Q: The target is a surface antigen from Desulfacinum hydrothermale, and the binder is a 63-residue miniprotein. Everything said here about binding rests on computed structures and computed scores, not on laboratory measurement.

Target sequence: MAHVTVEPQFKYVTKGKDGNSNESRPRISLELDDKAGPFKIAVRNRFEYRMKEHKDAYWRYRARAKVKFPKVARVTPFLYEEVFYEFGDKDELDGNEAGVGAGIRLGNRLALDVDLRCRHSKHGGRWGTGDIHLLTVLKYDF

Starting binder, the first baseline: MRLEIYLQSLIIFSDDEPPDEEAIDRALDAADDQGDDPDDYVIDVDRDGPGTATVAVVYAERR

The predicted pose of the binder on its target:
Amino acid sequence: MAHVTVEPQFKYVTKGKDGNSNESRPRISLELDDKAGPFKIAVRNRFEYRMKEHKDAYWRYRARAKVKFPKVARVTPFLYEEVFYEFGDKDELDGNEAGVGAGIRLGNRLALDVDLRCRHSKHGGRWGTGDIHLLTVLKYDF
Amino acid sequence: MRLEIYLQSLIIFSDDEPPDEEAIDRALDAADDQGDDPDDYVIDVDRDGPGTATVAVVYAERR
Repeated sequence: MAHVTVEPQFKYVTKGKDGNSNESRPRISLELDDKAGPFKIAVRNRFEYRMKEHKDAYWRYRARAKVKFPKVARVTPFLYEEVFYEFGDKDELDGNEAGVGAGIRLGNRLALDVDLRCRHSKHGGRWGTGDIHLLTVLKYDF
Repeated sequence: MRLEIYLQSLIIFSDDEPPDEEAIDRALDAADDQGDDPDDYVIDVDRDGPGTATVAVVYAERR
């Protein structure tokens, strides 16, 4: 059965060692998720207003599609793609990310997500060839 | 309550031009995509060498 989630948020990002460099990011997300046979599919639409210190604020739209595969033992593989569109200073496609990863149960309260992704970003009117990110998230439930 | 420690152990940037702030921004976008939605923050991002960075994000999610 399809589910719709609407989530307004305010994100505050502290950059640098002093914690005084910042970005405020009010945003709203709309996520649609459903099952397709043994797979779980989610599509998330997110609108963000980015207020960076010492820079003009701008709007950004992000759209992500994510597919989780059926669990095999303790491992849940996934893949996804996200695109970024910027309004304001530039009215253009700003980047994309595509990746594969897995969630791994390590214990009752402990899980590890590992993710390998490629990010293409546009800067100075030019597209990069692709950043490579290896991401790891350790999760503990109290 | 959930504690998430997001650690991005390697980022290889496609260009040599990004200032530290832009490199951090790309890393934070990647972390933000994968994490739950906390109102919490990035603790630190270090450049470990030319074209690479490590990102640490710690946040608590209320359930």

The first round combines Q34A + D39S, both in binder loops. What do the old residues touch, and what happens?

A: Gln34 hydrogen-bonds with the target's Asp115, while Asp39 only grazes the target's Tyr12. Predicted affinity is essentially unchanged, so the baseline stays. Ala34 keeps just a slight contact with the target's Val137, and Ser39 sits much as Asp39 did. The lost hydrogen bond probably counted for little.

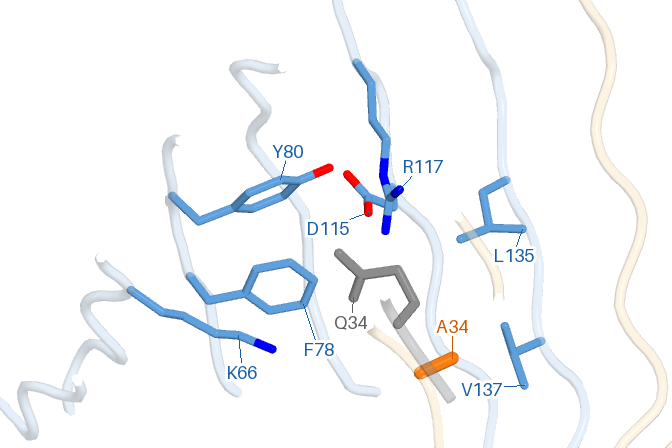
Q34A, with the old side chain in gray, the new one in orange and target residues, including Asp115 and Val137, in blue. Here and below, any dashes link polar atoms that lie close in one sampled model; the text goes by what most predictions agree on, which may be fewer bonds.

Q: The next round is I5V + Q34H + V42D. Where do these three sit?

A: Ile5, in the first strand, pairs backbone to backbone with the target's Leu138. Gln34 has its hydrogen bond with Asp115, and Val42, in the second strand, lightly touches the target's Thr14. The triple replacement is superior by the score and becomes the new baseline. His34 now hydrogen-bonds with the target's Asp113, lies against Asp113, Leu135 and Val137, and its backbone hydrogen-bonds with Lys139. Val5 rests on Lys139, and Asp42 has no lasting contact. Histidine, both polar and aromatic, plausibly suits this mixed pocket, but the three changes are not separated.

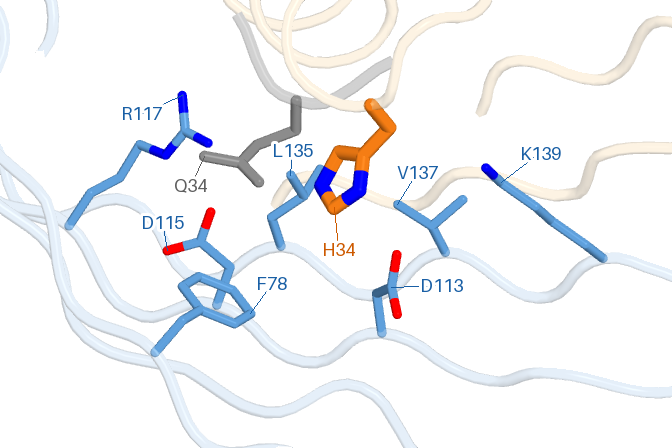
Q34H beside the target's Asp113, Leu135, Val137 and Lys139.

Q: On that baseline, what about Y6F + D25N + R26K?

A: Tyr6, in the first strand, pairs through its backbone with the target's Leu138. On the helix, Asp25 forms salt bridges with the target's Lys15, Arg25 and Arg50, and Arg26 forms one with Asp131 while lying against Arg119. Predicted affinity falls steeply, and the baseline is kept. The model no longer places the binder with confidence, so there are no new contacts to read. Asn25 lacks the charge for those salt bridges, which may contribute, but the round cannot say which replacement does the harm.

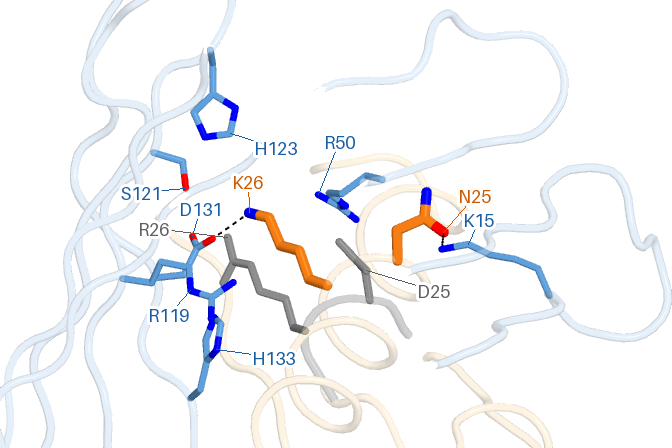
R26K and D25N near the target's Lys15, Arg50, Arg119 and Asp131.

Q: Now a single replacement, F13K, at the end of the first strand?

A: Phe13 packs against the target's Asp131. With lysine there, the design is inferior by the score, and Phe13 stays. Lys13 is left with a backbone hydrogen bond to the target's Thr129, and no salt bridge with Asp131 appears. The likely cost is the aromatic surface.

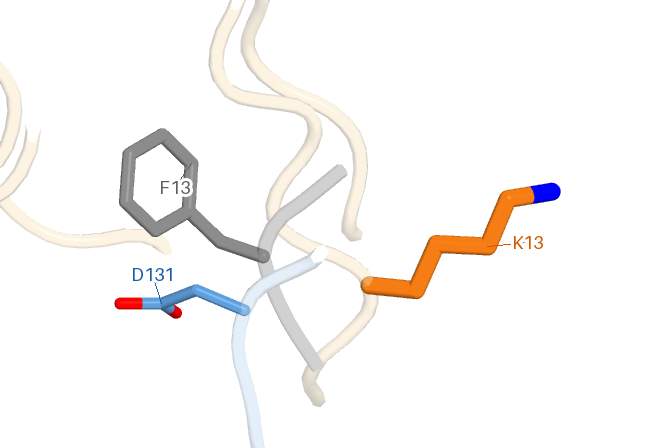
F13K beside the target's Asp131.

Q: And R26F, on the helix?

A: Arg26 pairs with the target's Asp131 and packs on Arg119, despite the like charge. The score drops, so the baseline is unchanged. Phe26 packs on Arg119 and His133, but it brings no positive charge to the neighbourhood of Asp131, which is a probable reason.

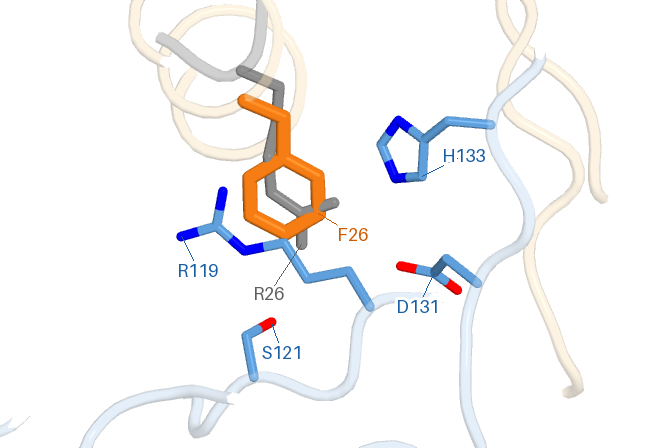
R26F among the target's Arg119, Asp131 and His133.

Q: What if position 26 becomes lysine alongside a strand change, L10V + R26K?

A: Leu10 pairs through its backbone with the target's Leu134, and Arg26 has the contacts just described. This pair is also inferior by the score and is not carried forward. Lys26 keeps the salt bridge with Asp131 and packs on His133. Val10 packs on His133 too, but its backbone pairing with Leu134 is gone. That loss may matter, though the round does not isolate it.

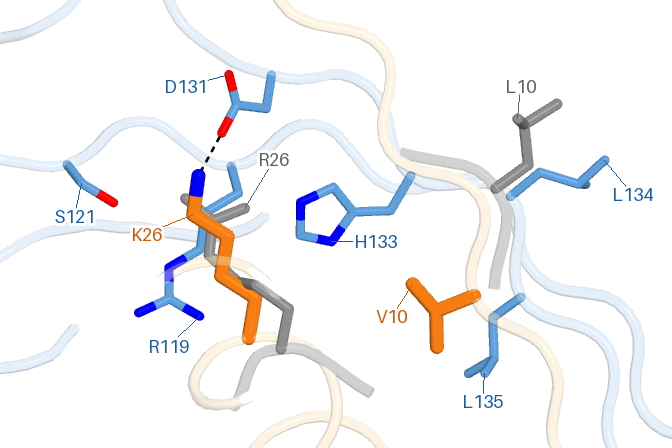
R26K and L10V near the target's Asp131, His133 and Leu134.

Q: The next round is S9L + D15S + H34R. What is at stake?

A: Ser9, in the first strand, hydrogen-bonds with the target's His133 and packs on it. Asp15, in the loop that follows, uses its side chain to hydrogen-bond with the backbone of Thr129. His34 has its contacts with Asp113, Leu135, Val137 and Lys139. Predicted affinity collapses, leaving the baseline in place. The binder is no longer confidently placed, so nothing shows which replacement is to blame.

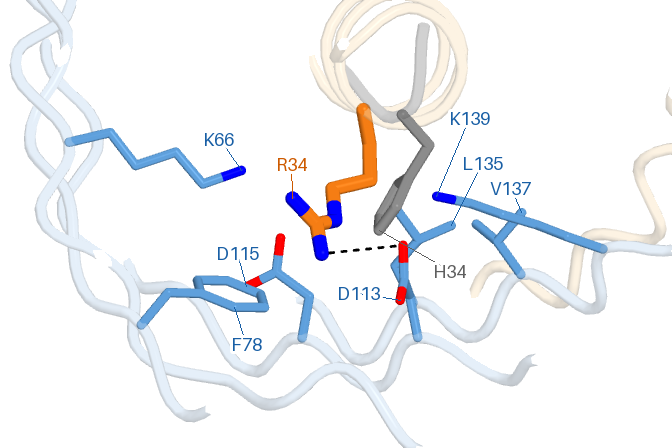
H34R near the target's Asp113, Asp115, Leu135 and Val137.

Q: And E4T + E17P?

A: Glu4, in the first strand, pairs through its backbone with the target's Tyr140 and packs on Phe142. Glu17, in a loop, has no lasting contact. By the score this pair is superior by a wide margin, and both replacements join the baseline. Thr4 now hydrogen-bonds with the target's Asp141 and packs on Lys139, while Leu3 and Val5 take up backbone pairings with Phe142 and Tyr140. Threonine plausibly suits the spot because it is polar without adding negative charge near Asp141. Pro17 still touches nothing steadily, but its share is untested.

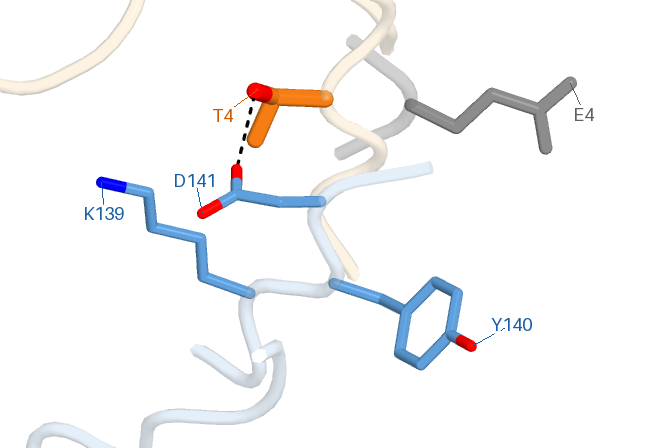
E4T beside the target's Lys139, Tyr140 and Asp141, with the old binder laid onto the new pose.

Q: With those in place, how does S9I fare?

A: Ser9 now pairs backbone to backbone with the target's Thr136. The replacement makes no real difference to the score, so serine stays. Ile9 keeps the same pairing, which does not depend on the side chain.

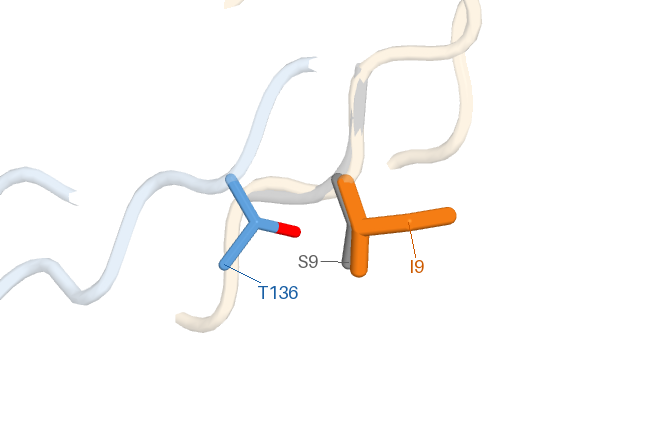
S9I beside the target's Thr136.

Q: Next come V5I + D25L, one on the strand and one on the helix?

A: Val5 pairs through its backbone with the target's Tyr140 and packs on Phe142. Asp25 forms salt bridges with the target's Lys15, Arg50 and Lys52. The design becomes far inferior by the score, and neither change is kept. Ile5 repeats valine's contacts, whereas Leu25 packs on Val13 and Glu23 and forms no salt bridge. Losing a negative charge among basic residues is the likelier cause, though the two came together.

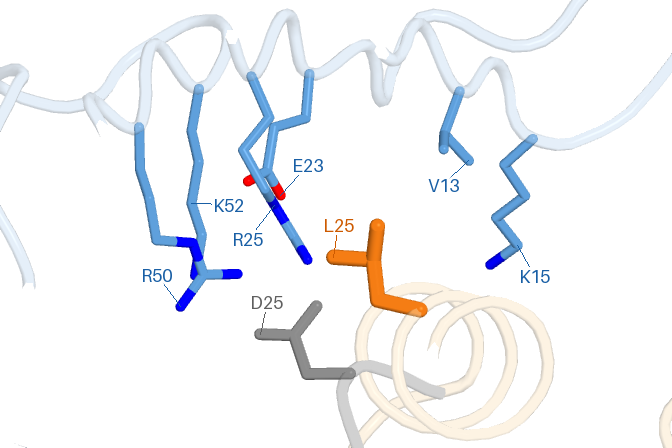
D25L among the target's Lys15, Glu23, Arg50 and Lys52.

Q: What of two tyrosines, F13Y + E21Y?

A: Phe13 pairs through its backbone with the target's Ile132 and packs on it. Glu21, early in the helix, forms a salt bridge with Lys55. The score barely moves, and the baseline holds. Tyr13 keeps both of phenylalanine's contacts, while Tyr21 swaps the salt bridge for packing on the target's Ser21. Tyrosine probably serves at position 13 because it is still aromatic.

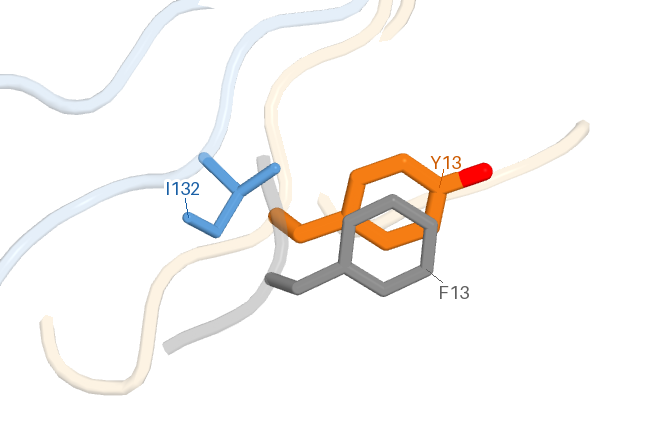
F13Y beside the target's Ile132.

Q: And V5F + L7W + R26H?

A: Val5 is as before, and Leu7 pairs through its backbone with the target's Leu138. Arg26 forms a salt bridge with Asp131, hydrogen-bonds with His133 and packs on Arg119 and His133. Predicted affinity falls, so all three are dropped. Phe5 holds valine's contacts, and Trp7 adds packing on Thr136 and Leu138. His26 keeps only the packing. A weaker positive charge at position 26 may be part of the cost, but the larger strand residues could share it.

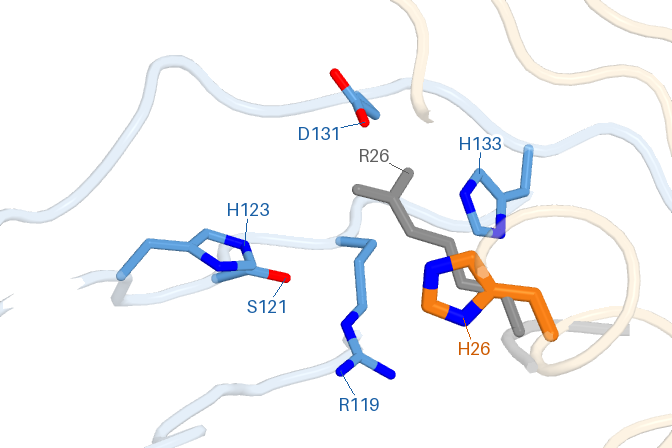
R26H among the target's Arg119, Asp131 and His133.

Q: Y6E tests the strand alone. What does Tyr6 do?

A: It packs on the target's Val137 and Lys139. Glutamate proves inferior by the score, and Tyr6 remains. Glu6 still lies against Lys139 but loses Val137, a hydrophobic neighbour that a charged side chain suits poorly.

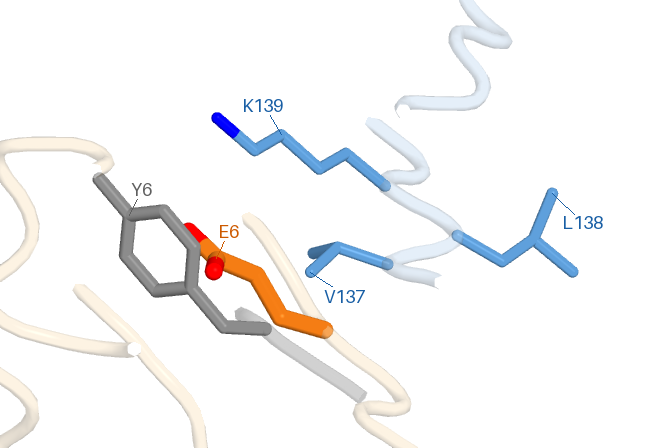
Y6E beside the target's Val137, Leu138 and Lys139.

Q: E22G, on the helix?

A: Glu22 packs on the target's His123. Glycine sends the score down sharply, and the baseline is retained. The binder loses its confident placement altogether. Glycine removes the side chain and also tends to loosen helices, so either effect could be responsible.

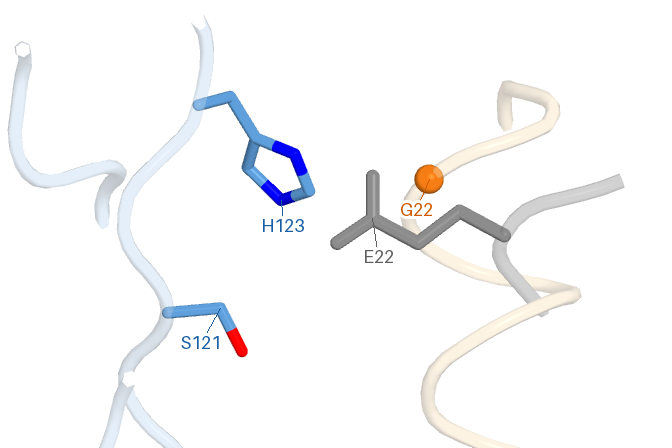
E22G near the target's Ser121 and His123.

Q: Now R26K by itself, on the current baseline?

A: Arg26 still has its salt bridge with Asp131, its hydrogen bond with His133 and its packing on Arg119 and His133. Alone, this replacement is superior by the score, and Lys26 enters the baseline. Lysine keeps the packing and the positive charge, but the salt bridge and hydrogen bond are no longer seen. The contacts therefore do not explain the gain.

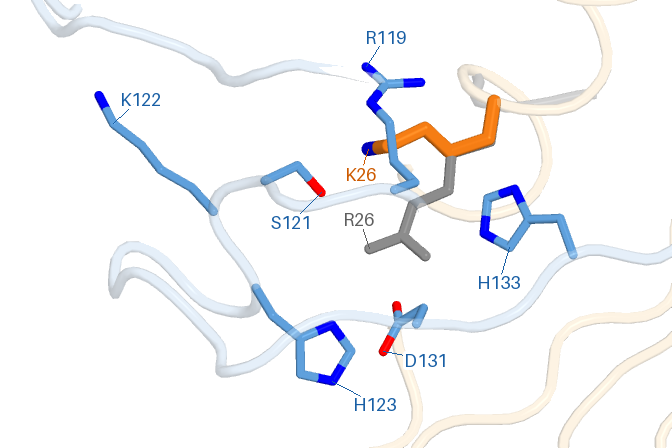
R26K near the target's Arg119, Asp131 and His133.

Q: And D33E + D42E, which lengthen two acids?

A: Asp33, at the helix end, forms salt bridges with the target's Arg44, Arg64 and Arg117. Asp42 has no steady contact. The pair is inferior by the score and is not adopted. Glu33 turns to Arg27 instead, and neighbouring Asp32 loses its salt bridges with Lys11, Arg25 and Arg27. The extra length at position 33 probably upsets a crowded set of charges. Glu42 still touches nothing steadily, though its effect was not tested separately.

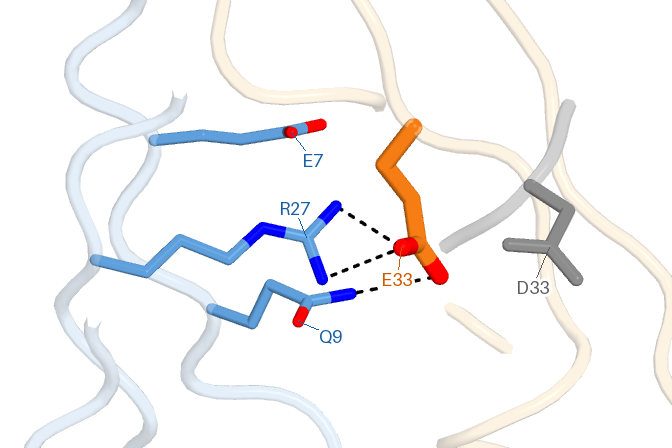
D33E near the target's Glu7, Gln9 and Arg27, with the old binder laid onto the new pose.

Q: Which design stands best at the end?

A: It is the baseline with Lys26, which is far superior to the start by the score. It carries E4T, I5V, E17P, R26K, Q34H and V42D.

Final binder: MRLTVYLQSLIIFSDDPPPDEEAIDKALDAADDHGDDPDDYDIDVDRDGPGTATVAVVYAERR

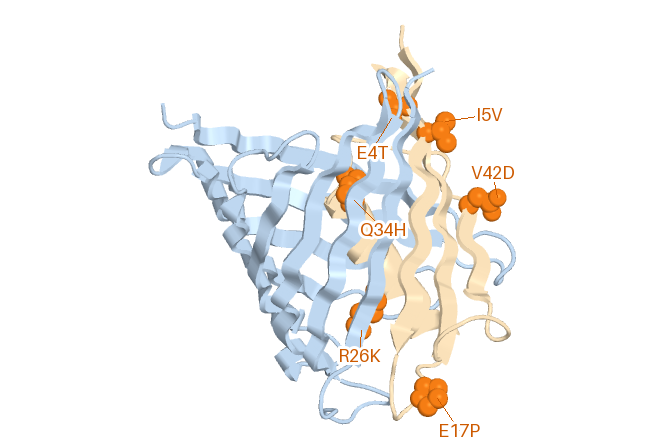
The whole final complex, with the target in pale blue, the binder in pale orange and the side chains that differ from the start as orange spheres.

Q: What, then, does this target want from a binder?

A: The predictions favor two elements working together. The first is a strand, binder residues 3 to 13, that pairs along the target's 132 to 142 stretch through its backbone. Position 6 wants tyrosine rather than glutamate, and position 13 wants an aromatic, not lysine. Position 9 accepts serine or isoleucine. Threonine at position 4 looks favorable, though it arrived together with Pro17.

The second is a helix whose acids face the target's lysines and arginines. Asp25, Asp29, Asp32 and Asp33 carry most of the salt bridges. Both rounds that removed the charge at 25 did far worse, and lengthening Asp33 coincided with a loss, but each came with other changes. Asp29 and Asp32 were never replaced, so their value is inferred from contacts alone. Position 22 should keep its glutamate rather than take glycine. Position 26 favors lysine in the final setting, while phenylalanine does worse. In the loop after the helix, histidine at 34 looks useful, with its credit still shared.

The things to avoid are neutral residues in place of the helix acids, glycine within the helix, and charged side chains where the strand needs an aromatic.